# Side-chain replacements in a minibinder against FlbD

The binder covered a surface of the flagellar protein FlbD, from unclassified Candidatus Riflebacteria, made up of an exposed strand edge and the face of a neighboring helix. The target sequence may represent a single domain of the protein.

Target sequence: MIKLARINGNPFYLNAELIEQIESSPDTVITLHTGKTVMVANSIQQVIHKIVCYKRRIHTHRIRRKKASGTVA

Starting minibinder, 77 residues: GPPPAKLRIPITFKDVDREMSPEEEREFDRNNRRGLRILKRAEGKPPEEAKAIFEEFIKLMAGGPINLADMRVEVVQ

Modelled complex:
Amino acid sequence: MIKLARINGNPFYLNAELIEQIESSPDTVITLHTGKTVMVANSIQQVIHKIVCYKRRIHTHRIRRKKASGTVA
Amino acid sequence: GPPPAKLRIPITFKDVDREMSPEEEREFDRNNRRGLRILKRAEGKPPEEAKAIFEEFIKLMAGGPINLADMRVEVVQ
């Protein structure tokens, strides 16, 4: 999940894995794999950076789960 | 006139499933902080200039098991 802001400033959480593409013109528009679009107050730079941080977090989490499963040997 | 150009960035979550070494983790975290400064340079730029800056960011962050190399930055009308 990444925390974003609607154009009115209200916060919400989005599953970053649903994101298909991001556009800037001039507002930031996120297109989801579901076909829905979401307009956000965040800049495209902010959204990209939040996605990178998300990928880092889920990568670490997946590795920790694999280590825990592998300790049975 | 023609519609203004816009920036488009497709997103993918296809990463390499291997562990980062502690050194790779530190390098990623350093590059992530540096990358934020690069991204801030794109603020207020026309789409063509912003594309080059985003490509610089992607190149900085490429490598290791967290794959950003497939993020393509497009300028479209």

All complexes were modelled, and every binding outcome is a prediction from those models rather than a measurement. Each round made replacements in the binder and compared the result with the baseline, the best design up to that point.

## Round 1: p.Thr12Pro

Thr12, in the binder's first strand, hydrogen-bonded through its backbone to target Lys55. With proline there, the design ranked worse. The bond disappeared, and a new contact between binder Phe13 and target Ile58 did not compensate. Proline lacks an amide hydrogen and restricts the backbone, which may have suited this strand poorly.

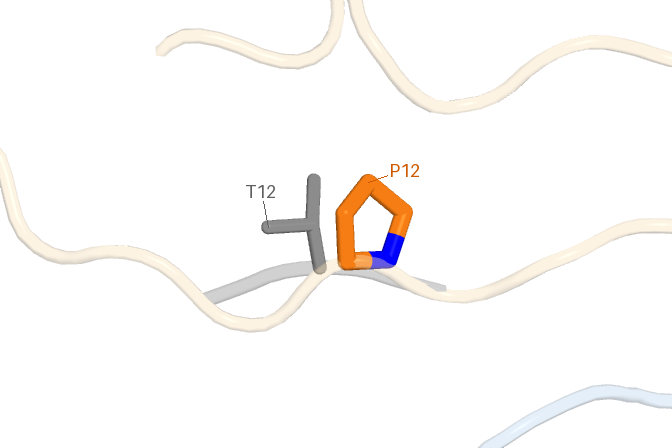
Close-up of p.Thr12Pro, with the old side chain gray and the new one orange; target residues, blue in the close-ups, are too distant to be drawn here. Each close-up shows one of several predicted models, with close polar atoms joined by dashes; the discussion ignores those that don't recur across predictions.

## Round 2: p.Leu39Phe and p.Phe57Lys

Binder Leu39 lay against target Gln45 and His49, and binder Phe57 against Ile48 and Val52. Predicted affinity was far lower after the double replacement. Phe39 shifted to target Ile44 and Gln45, while Lys57 made no lasting contact. Placing a charge beside a hydrophobic patch was a plausible cause, although the bulkier residue at 39 may have contributed.

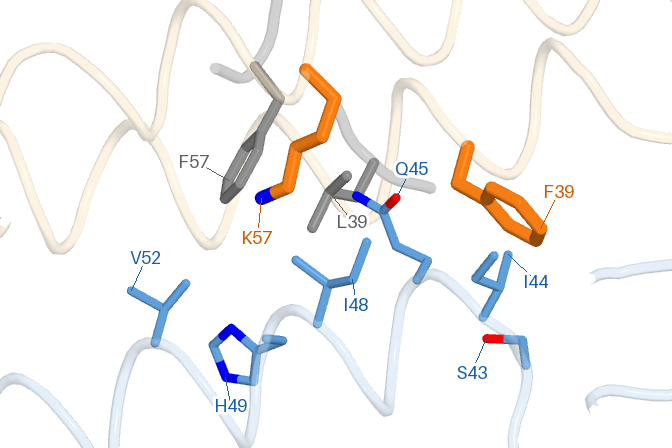
p.Leu39Phe and p.Phe57Lys with target Ile44, Gln45, Ile48, His49 and Val52.

## Round 3: p.Asp15Met and p.Glu43Ser

The binder's loop residues Asp15 and Glu43 only grazed target Arg62 and Gln45, respectively. Computed binding was essentially unchanged, and the baseline was kept. Met15 settled against target Lys55, Arg56 and His59, but binder Phe13 lost Ala16, Glu17 and Tyr54, so gains and losses may have cancelled. Ser43 remained peripheral.

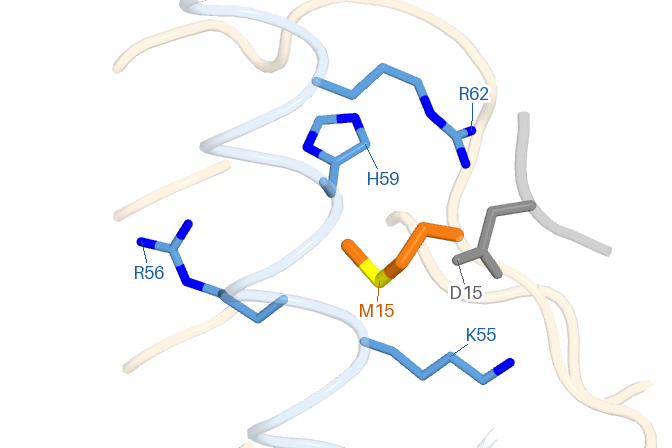
p.Asp15Met with target Lys55, Arg56, His59 and Arg62.

## Round 4: p.Asp29Met

Asp29, in the binder's first helix, formed a salt bridge with target Arg56. The modelled interface deteriorated when it became methionine. The neutral side chain scarcely reached Arg56, and binder Met20 also lost its hold on that residue. The charge pair probably helped position the arginine for neighboring contacts.

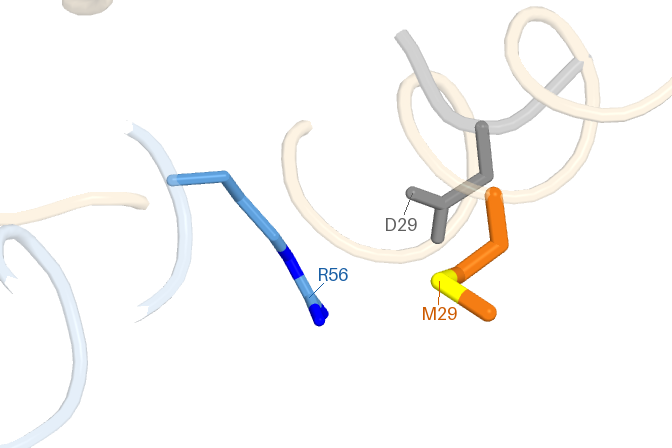
p.Asp29Met with target Arg56.

## Round 5: p.Arg18Phe and p.Glu25Arg

The backbone of binder Arg18 hydrogen-bonded to target His59, and binder Glu25 sat at the edge of Arg56. This pair ranked worse. Phe18 kept the backbone bond, but the salt bridge from binder Asp17 to target Lys66 was lost. Arg25 brought positive charge near target Arg56, a possible penalty that could not be separated from the loop replacement.

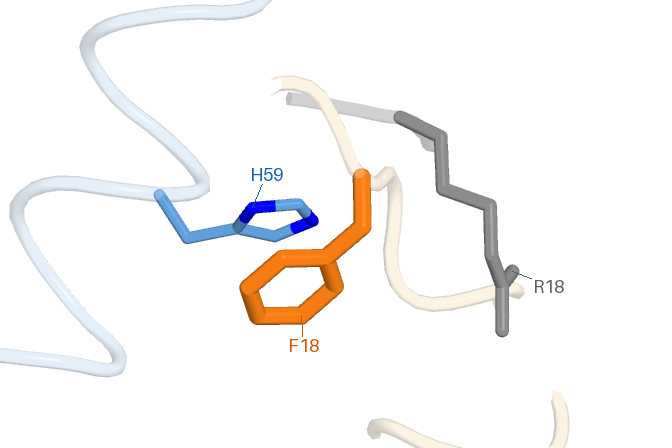
p.Arg18Phe with target His59.

## Round 6: p.Glu23Ala and p.Asn32Glu

In the binder's first helix, Glu23 had no persistent target partner, while Asn32 hydrogen-bonded to target His49. Predicted affinity was higher, and the variant became the baseline. Glu32 kept the hydrogen bond and added packing against target His49 and Cys53, whereas Ala23 stayed clear of the target. A longer, acidic side chain may have suited this basic helix, but neither replacement was tested alone.

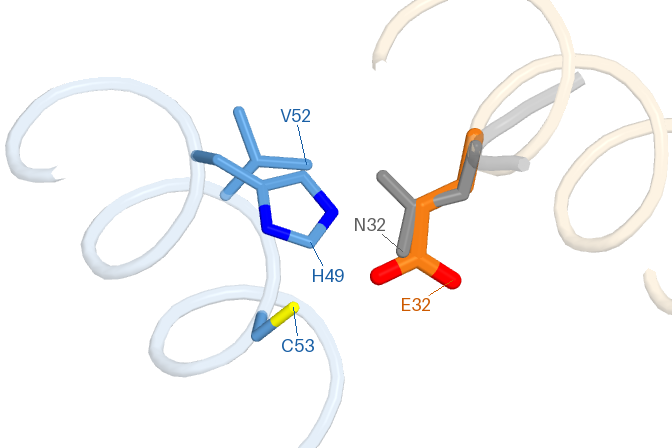
p.Asn32Glu with target His49, Val52 and Cys53.

## Round 7: p.Asp15Asn and p.Phe57Leu

In the new baseline, binder Asp15 formed salt bridges with target Lys55 and Arg62, and Phe57 still covered Ile48 and Val52. Computed binding went down with these replacements. Asn15 could not retain the charge pairs, and the smaller Leu57 only brushed target Ile48. Either loss could have accounted for the decline.

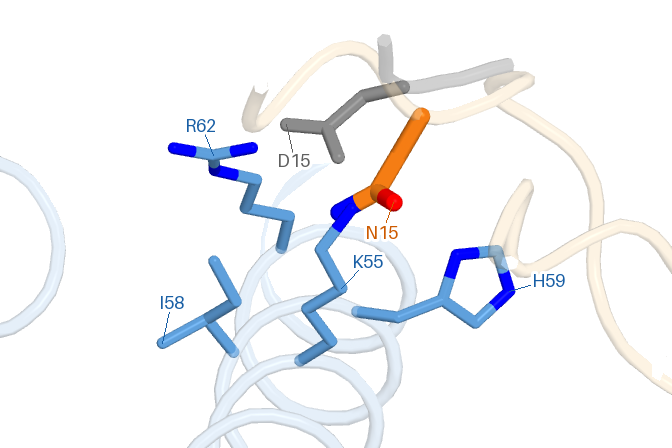
p.Asp15Asn with target Lys55, Ile58, His59 and Arg62.

## Round 8: p.Asp15Trp

Binder Asp15, the partner of target Lys55 and Arg62, was next replaced alone. The tryptophan variant ranked worse. Its ring rested against target Lys55 and His59, but this apparently did not repay the lost salt bridges. The neutral result with methionine had come in a paired replacement, on a baseline where Asp15 lacked those bridges.

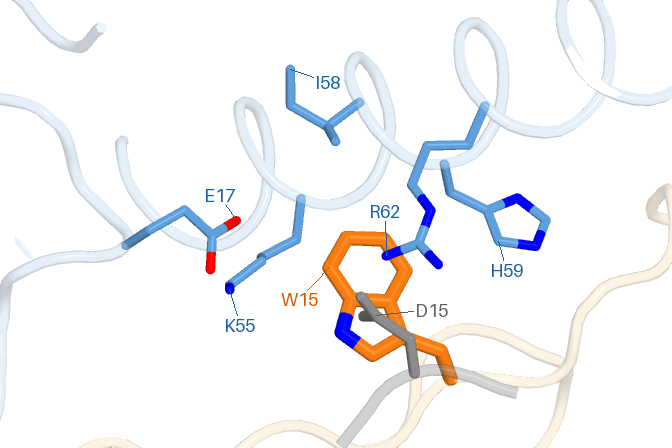
p.Asp15Trp with target Glu17, Lys55, Ile58, His59 and Arg62.

## Round 9: p.Lys6Arg and p.Glu43Asp

Binder Lys6 made a salt bridge with target Glu23 and contacted Ser25, while binder Glu43 lay marginally against Gln45. Predicted affinity stayed about level, leaving the baseline in place. Arg6 preserved both lysine interactions, and Asp43 hydrogen-bonded to target Gln45. Binder Arg8, however, lost its bridge to target Glu23, perhaps offsetting that gain.

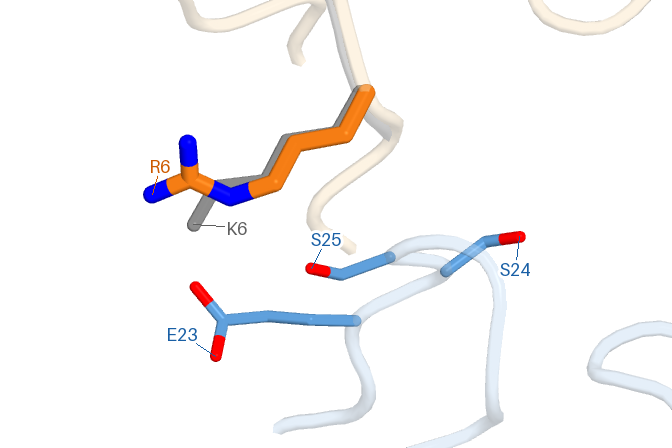
p.Lys6Arg with target Glu23, Ser24 and Ser25.

## Round 10: p.Val16Ala and p.Glu19Ala

In the binder loop after the first strand, Val16 made slight contact with target His59, while Glu19 leaned on Ile63 and formed a salt bridge with Lys67. The modelled interface improved, and both alanines were carried forward. The Ala16 backbone bonded to target Arg62, and binder Asp15 gained a hydrogen bond to His59 while losing its Lys55 bridge. Ala19 gave up the Lys67 bridge. Smaller side chains may have let the loop settle more favorably, though the credit could not be divided.

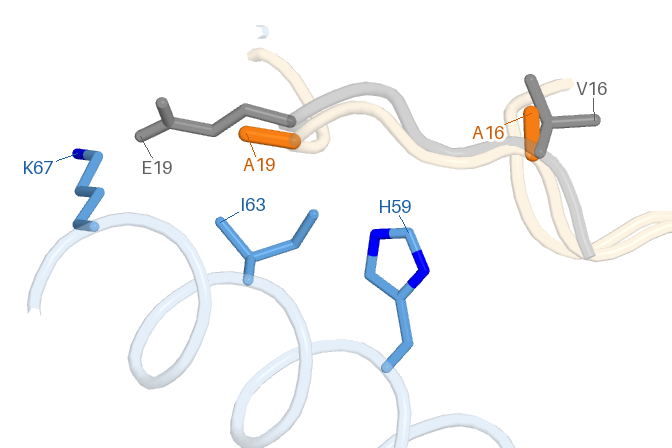
p.Glu19Ala and p.Val16Ala with target His59, Ile63 and Lys67.

## Round 11: p.Met20Gln

Met20, in the same binder loop, lay against target Arg56. Glutamine here was expected to reduce affinity sharply. It made only glancing contact with target Arg56 and Thr60, and binder Asp15 lost its bridge to Arg62. Because the two side chains are similar in length, methionine's nonpolar character probably mattered.

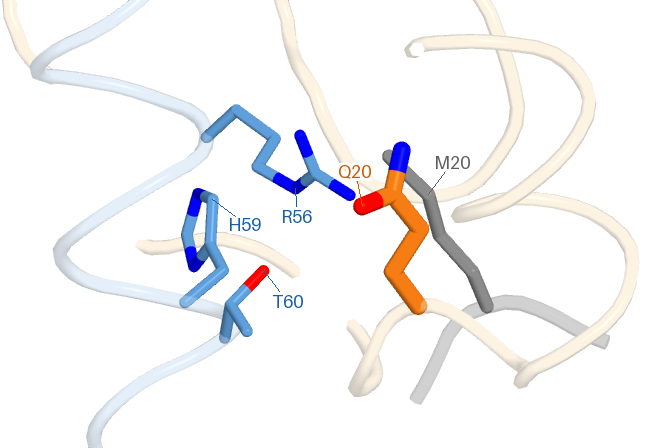
p.Met20Gln with target Arg56, His59 and Thr60.

## Round 12: p.Glu43Ile

Binder Glu43 had only a marginal contact with target Gln45. Isoleucine in its place ranked worse. It engaged Gln45 no more closely, so the local contacts did not explain the result. A branched hydrophobic residue may have fitted this loop less well than the polar serine and aspartate tried earlier.

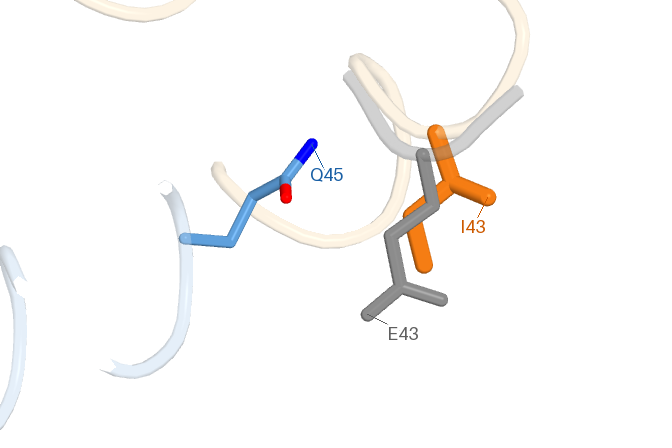
p.Glu43Ile with target Gln45.

## Round 13: p.Lys6Asp and p.Phe28Tyr

Binder Lys6 paired with target Glu23, and binder Phe28 rested on Val52 and Arg56. Together, the replacements lowered predicted affinity. Tyr28 kept its packing and added a hydrogen bond to the target Val52 backbone, although binder Glu32 lost His49. Asp6 made a backbone bond with target Ser24 but gave up the salt bridge. Charge reversal beside target Glu23 was a likely, but not isolated, cause.

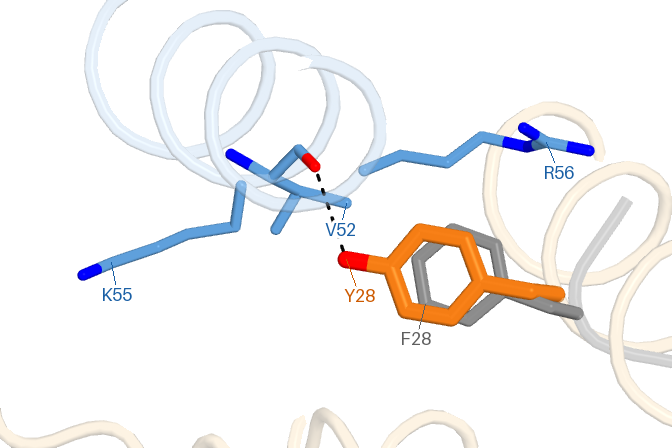
p.Phe28Tyr with target Val52, Lys55 and Arg56.

## Round 14: p.Pro10Asn

Pro10, in the binder's first strand, lightly touched target Glu20 and Gln21. Computed binding went up with asparagine, which entered the baseline. Asn10 itself added little contact. Instead, binder Arg8 gained a hydrogen bond to target Gln21 and binder Phe13 reached Ala16 and Glu17, while binder Ile11 lost some packing. Removing proline's backbone constraint may have let the strand pair more comfortably.

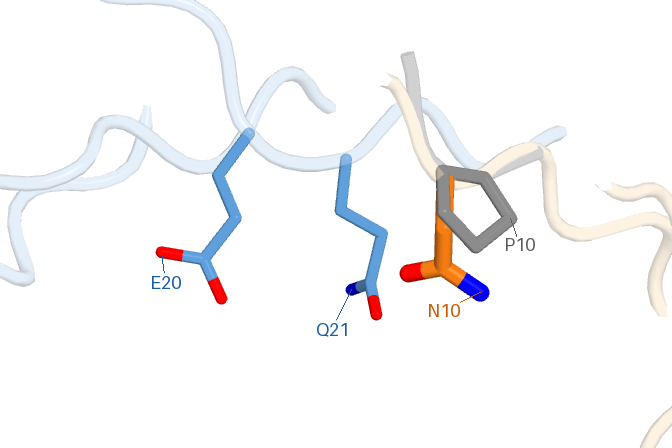
p.Pro10Asn with target Glu20 and Gln21.

## Round 15: p.Leu36Asn and p.Met71Tyr

Binder Leu36 contacted target His49, and Met71, in the second strand, contacted Ile48. The variant ranked about the same and was not adopted. Asn36 added a hydrogen bond to target His49, and Tyr71 spanned Ile48 and Val52. Loss of the bridge between binder Asp17 and target Lys66 may have balanced these additions.

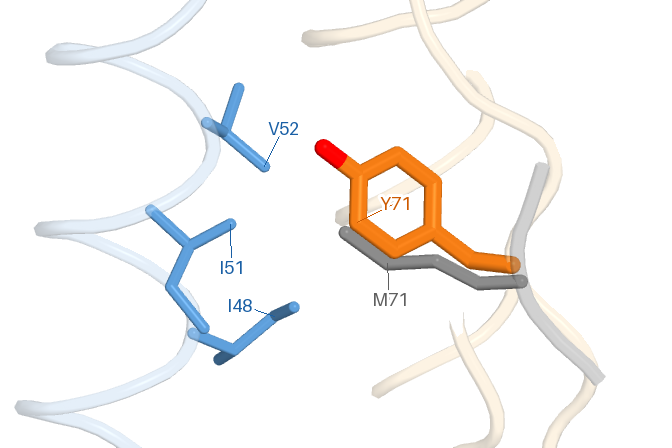
p.Met71Tyr with target Ile48, Ile51 and Val52.

## Round 16: p.Leu68Gln

Leu68, in a binder loop, nestled against target Lys55 and His59. With glutamine, the modelled interface deteriorated. Gln68 retained only Lys55, and binder Asp15 lost its bridge to that lysine. As at position 20, a nonpolar side chain seemed better suited to lying along the target's basic residues.

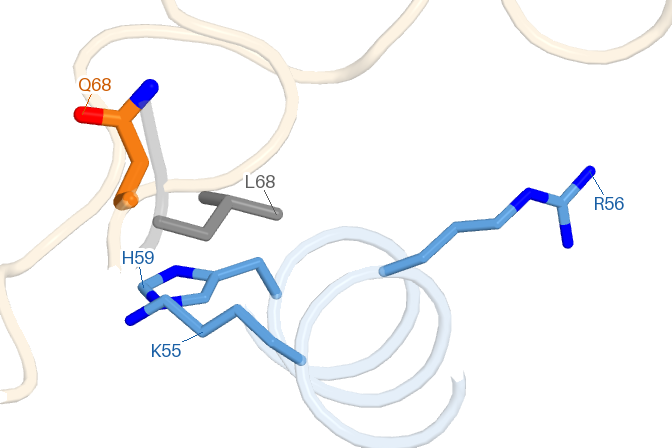
p.Leu68Gln with target Lys55, Arg56 and His59.

## Round 17: p.Phe28Ile and p.Leu39Ile

In the binder's first helix, Phe28 contacted target Arg56, and Leu39 contacted Gln45, Ile48 and His49. The double isoleucine variant was expected to reduce affinity. Ile28 still reached Arg56, while Ile39 gained a backbone bond to Gln45 but lost His49. That loss, the smaller surface at 28, or the lower helix preference of β-branched residues could have been responsible.

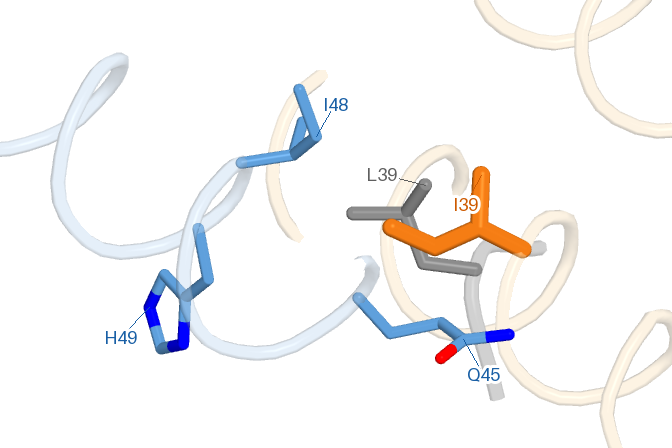
p.Leu39Ile with target Gln45, Ile48 and His49.

## Round 18: p.Lys14Tyr and p.Glu32Phe

Binder Lys14 bonded through its backbone to target Lys55, while Glu32 by now only skirted His49, Val52 and Cys53. Computed binding went down. Tyr14 kept the backbone bond, and Phe32 pressed against the residues glutamate had skirted, but binder Leu39 lost His49. The ring may have disturbed neighboring packing or removed a useful charge, although a cost from Tyr14 was not excluded.

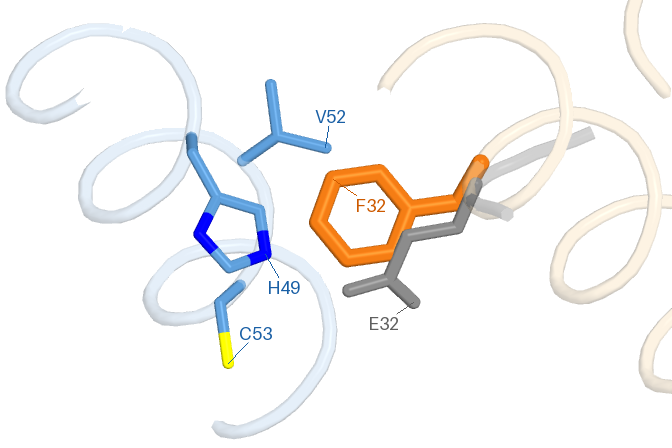
p.Glu32Phe with target His49, Val52 and Cys53.

## Round 19: p.Lys6Ile and p.Asp15Phe

Binder Lys6 bridged to target Glu23. Binder Asp15 bridged to Lys55 and touched Arg62, while lying near the like-charged target Glu17. The variant ranked far worse. Ile6 still contacted target Glu23 and Ser25, and Phe15 lay on Lys55, Arg56 and His59, but neither could form a salt bridge. Binder Phe13 also lost target Ala16, Glu17 and Ile19. The added hydrophobic contact apparently fell well short of covering these combined losses.

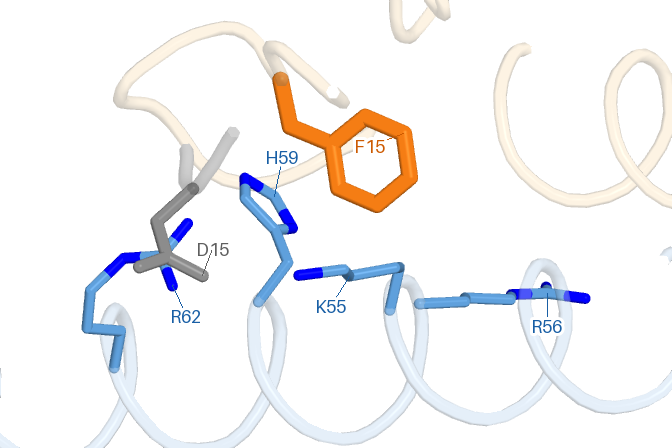
p.Asp15Phe with target Lys55, Arg56, His59 and Arg62, with the old binder laid onto the new pose.

## The best design and what the target favored

The best design came from round 14 and carried p.Pro10Asn, p.Val16Ala, p.Glu19Ala, p.Glu23Ala and p.Asn32Glu. It ranked far better than the start, and its interface was predicted with confidence.

Final sequence: GPPPAKLRINITFKDADRAMSPAEEREFDRNERRGLRILKRAEGKPPEEAKAIFEEFIKLMAGGPINLADMRVEVVQ

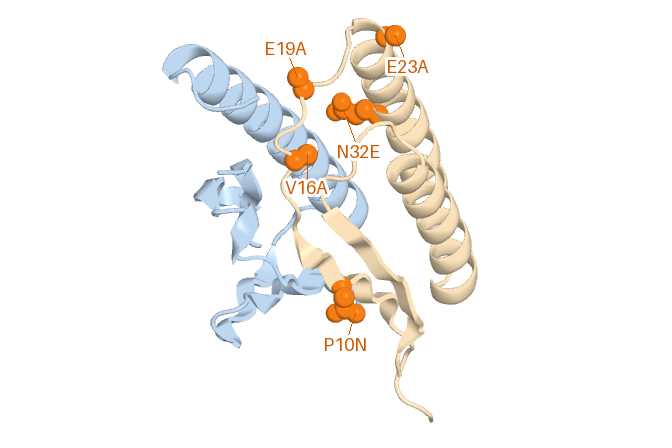
The whole final complex, with the target pale blue, the binder pale orange and side chains that differ from the start shown as orange spheres.

Along the target's strand edge, the predictions favored backbone pairing of binder Leu7, Ile9 and Ile11 with target Ser24, Ile22 and Glu20. They also favored basic residues at binder positions 6 and 8 facing target Glu23, and no proline at 10 or 12. The hydrophobic patch around target Ile44, Ile48 and Ile51 was covered by binder Ile9, Phe13, Leu39, Phe54, Phe57 and Met71. Variants that altered Leu39 or Phe57 all ranked worse, though always in paired replacements.

On the basic stretch from target Lys55 to Lys66, the predictions favored a mixture of charge and nonpolar packing. Binder Asp15, Asp17 and Asp29 supplied salt bridges, while Met20, Phe28 and Leu68 lay against target Arg56 or His59. Alanines at binder positions 16 and 19 were favored as a pair, as were Ala23 and Glu32. The changes to avoid, according to the models, were glutamine at 20 or 68, isoleucine at 43, and trading an established salt bridge for hydrophobic bulk.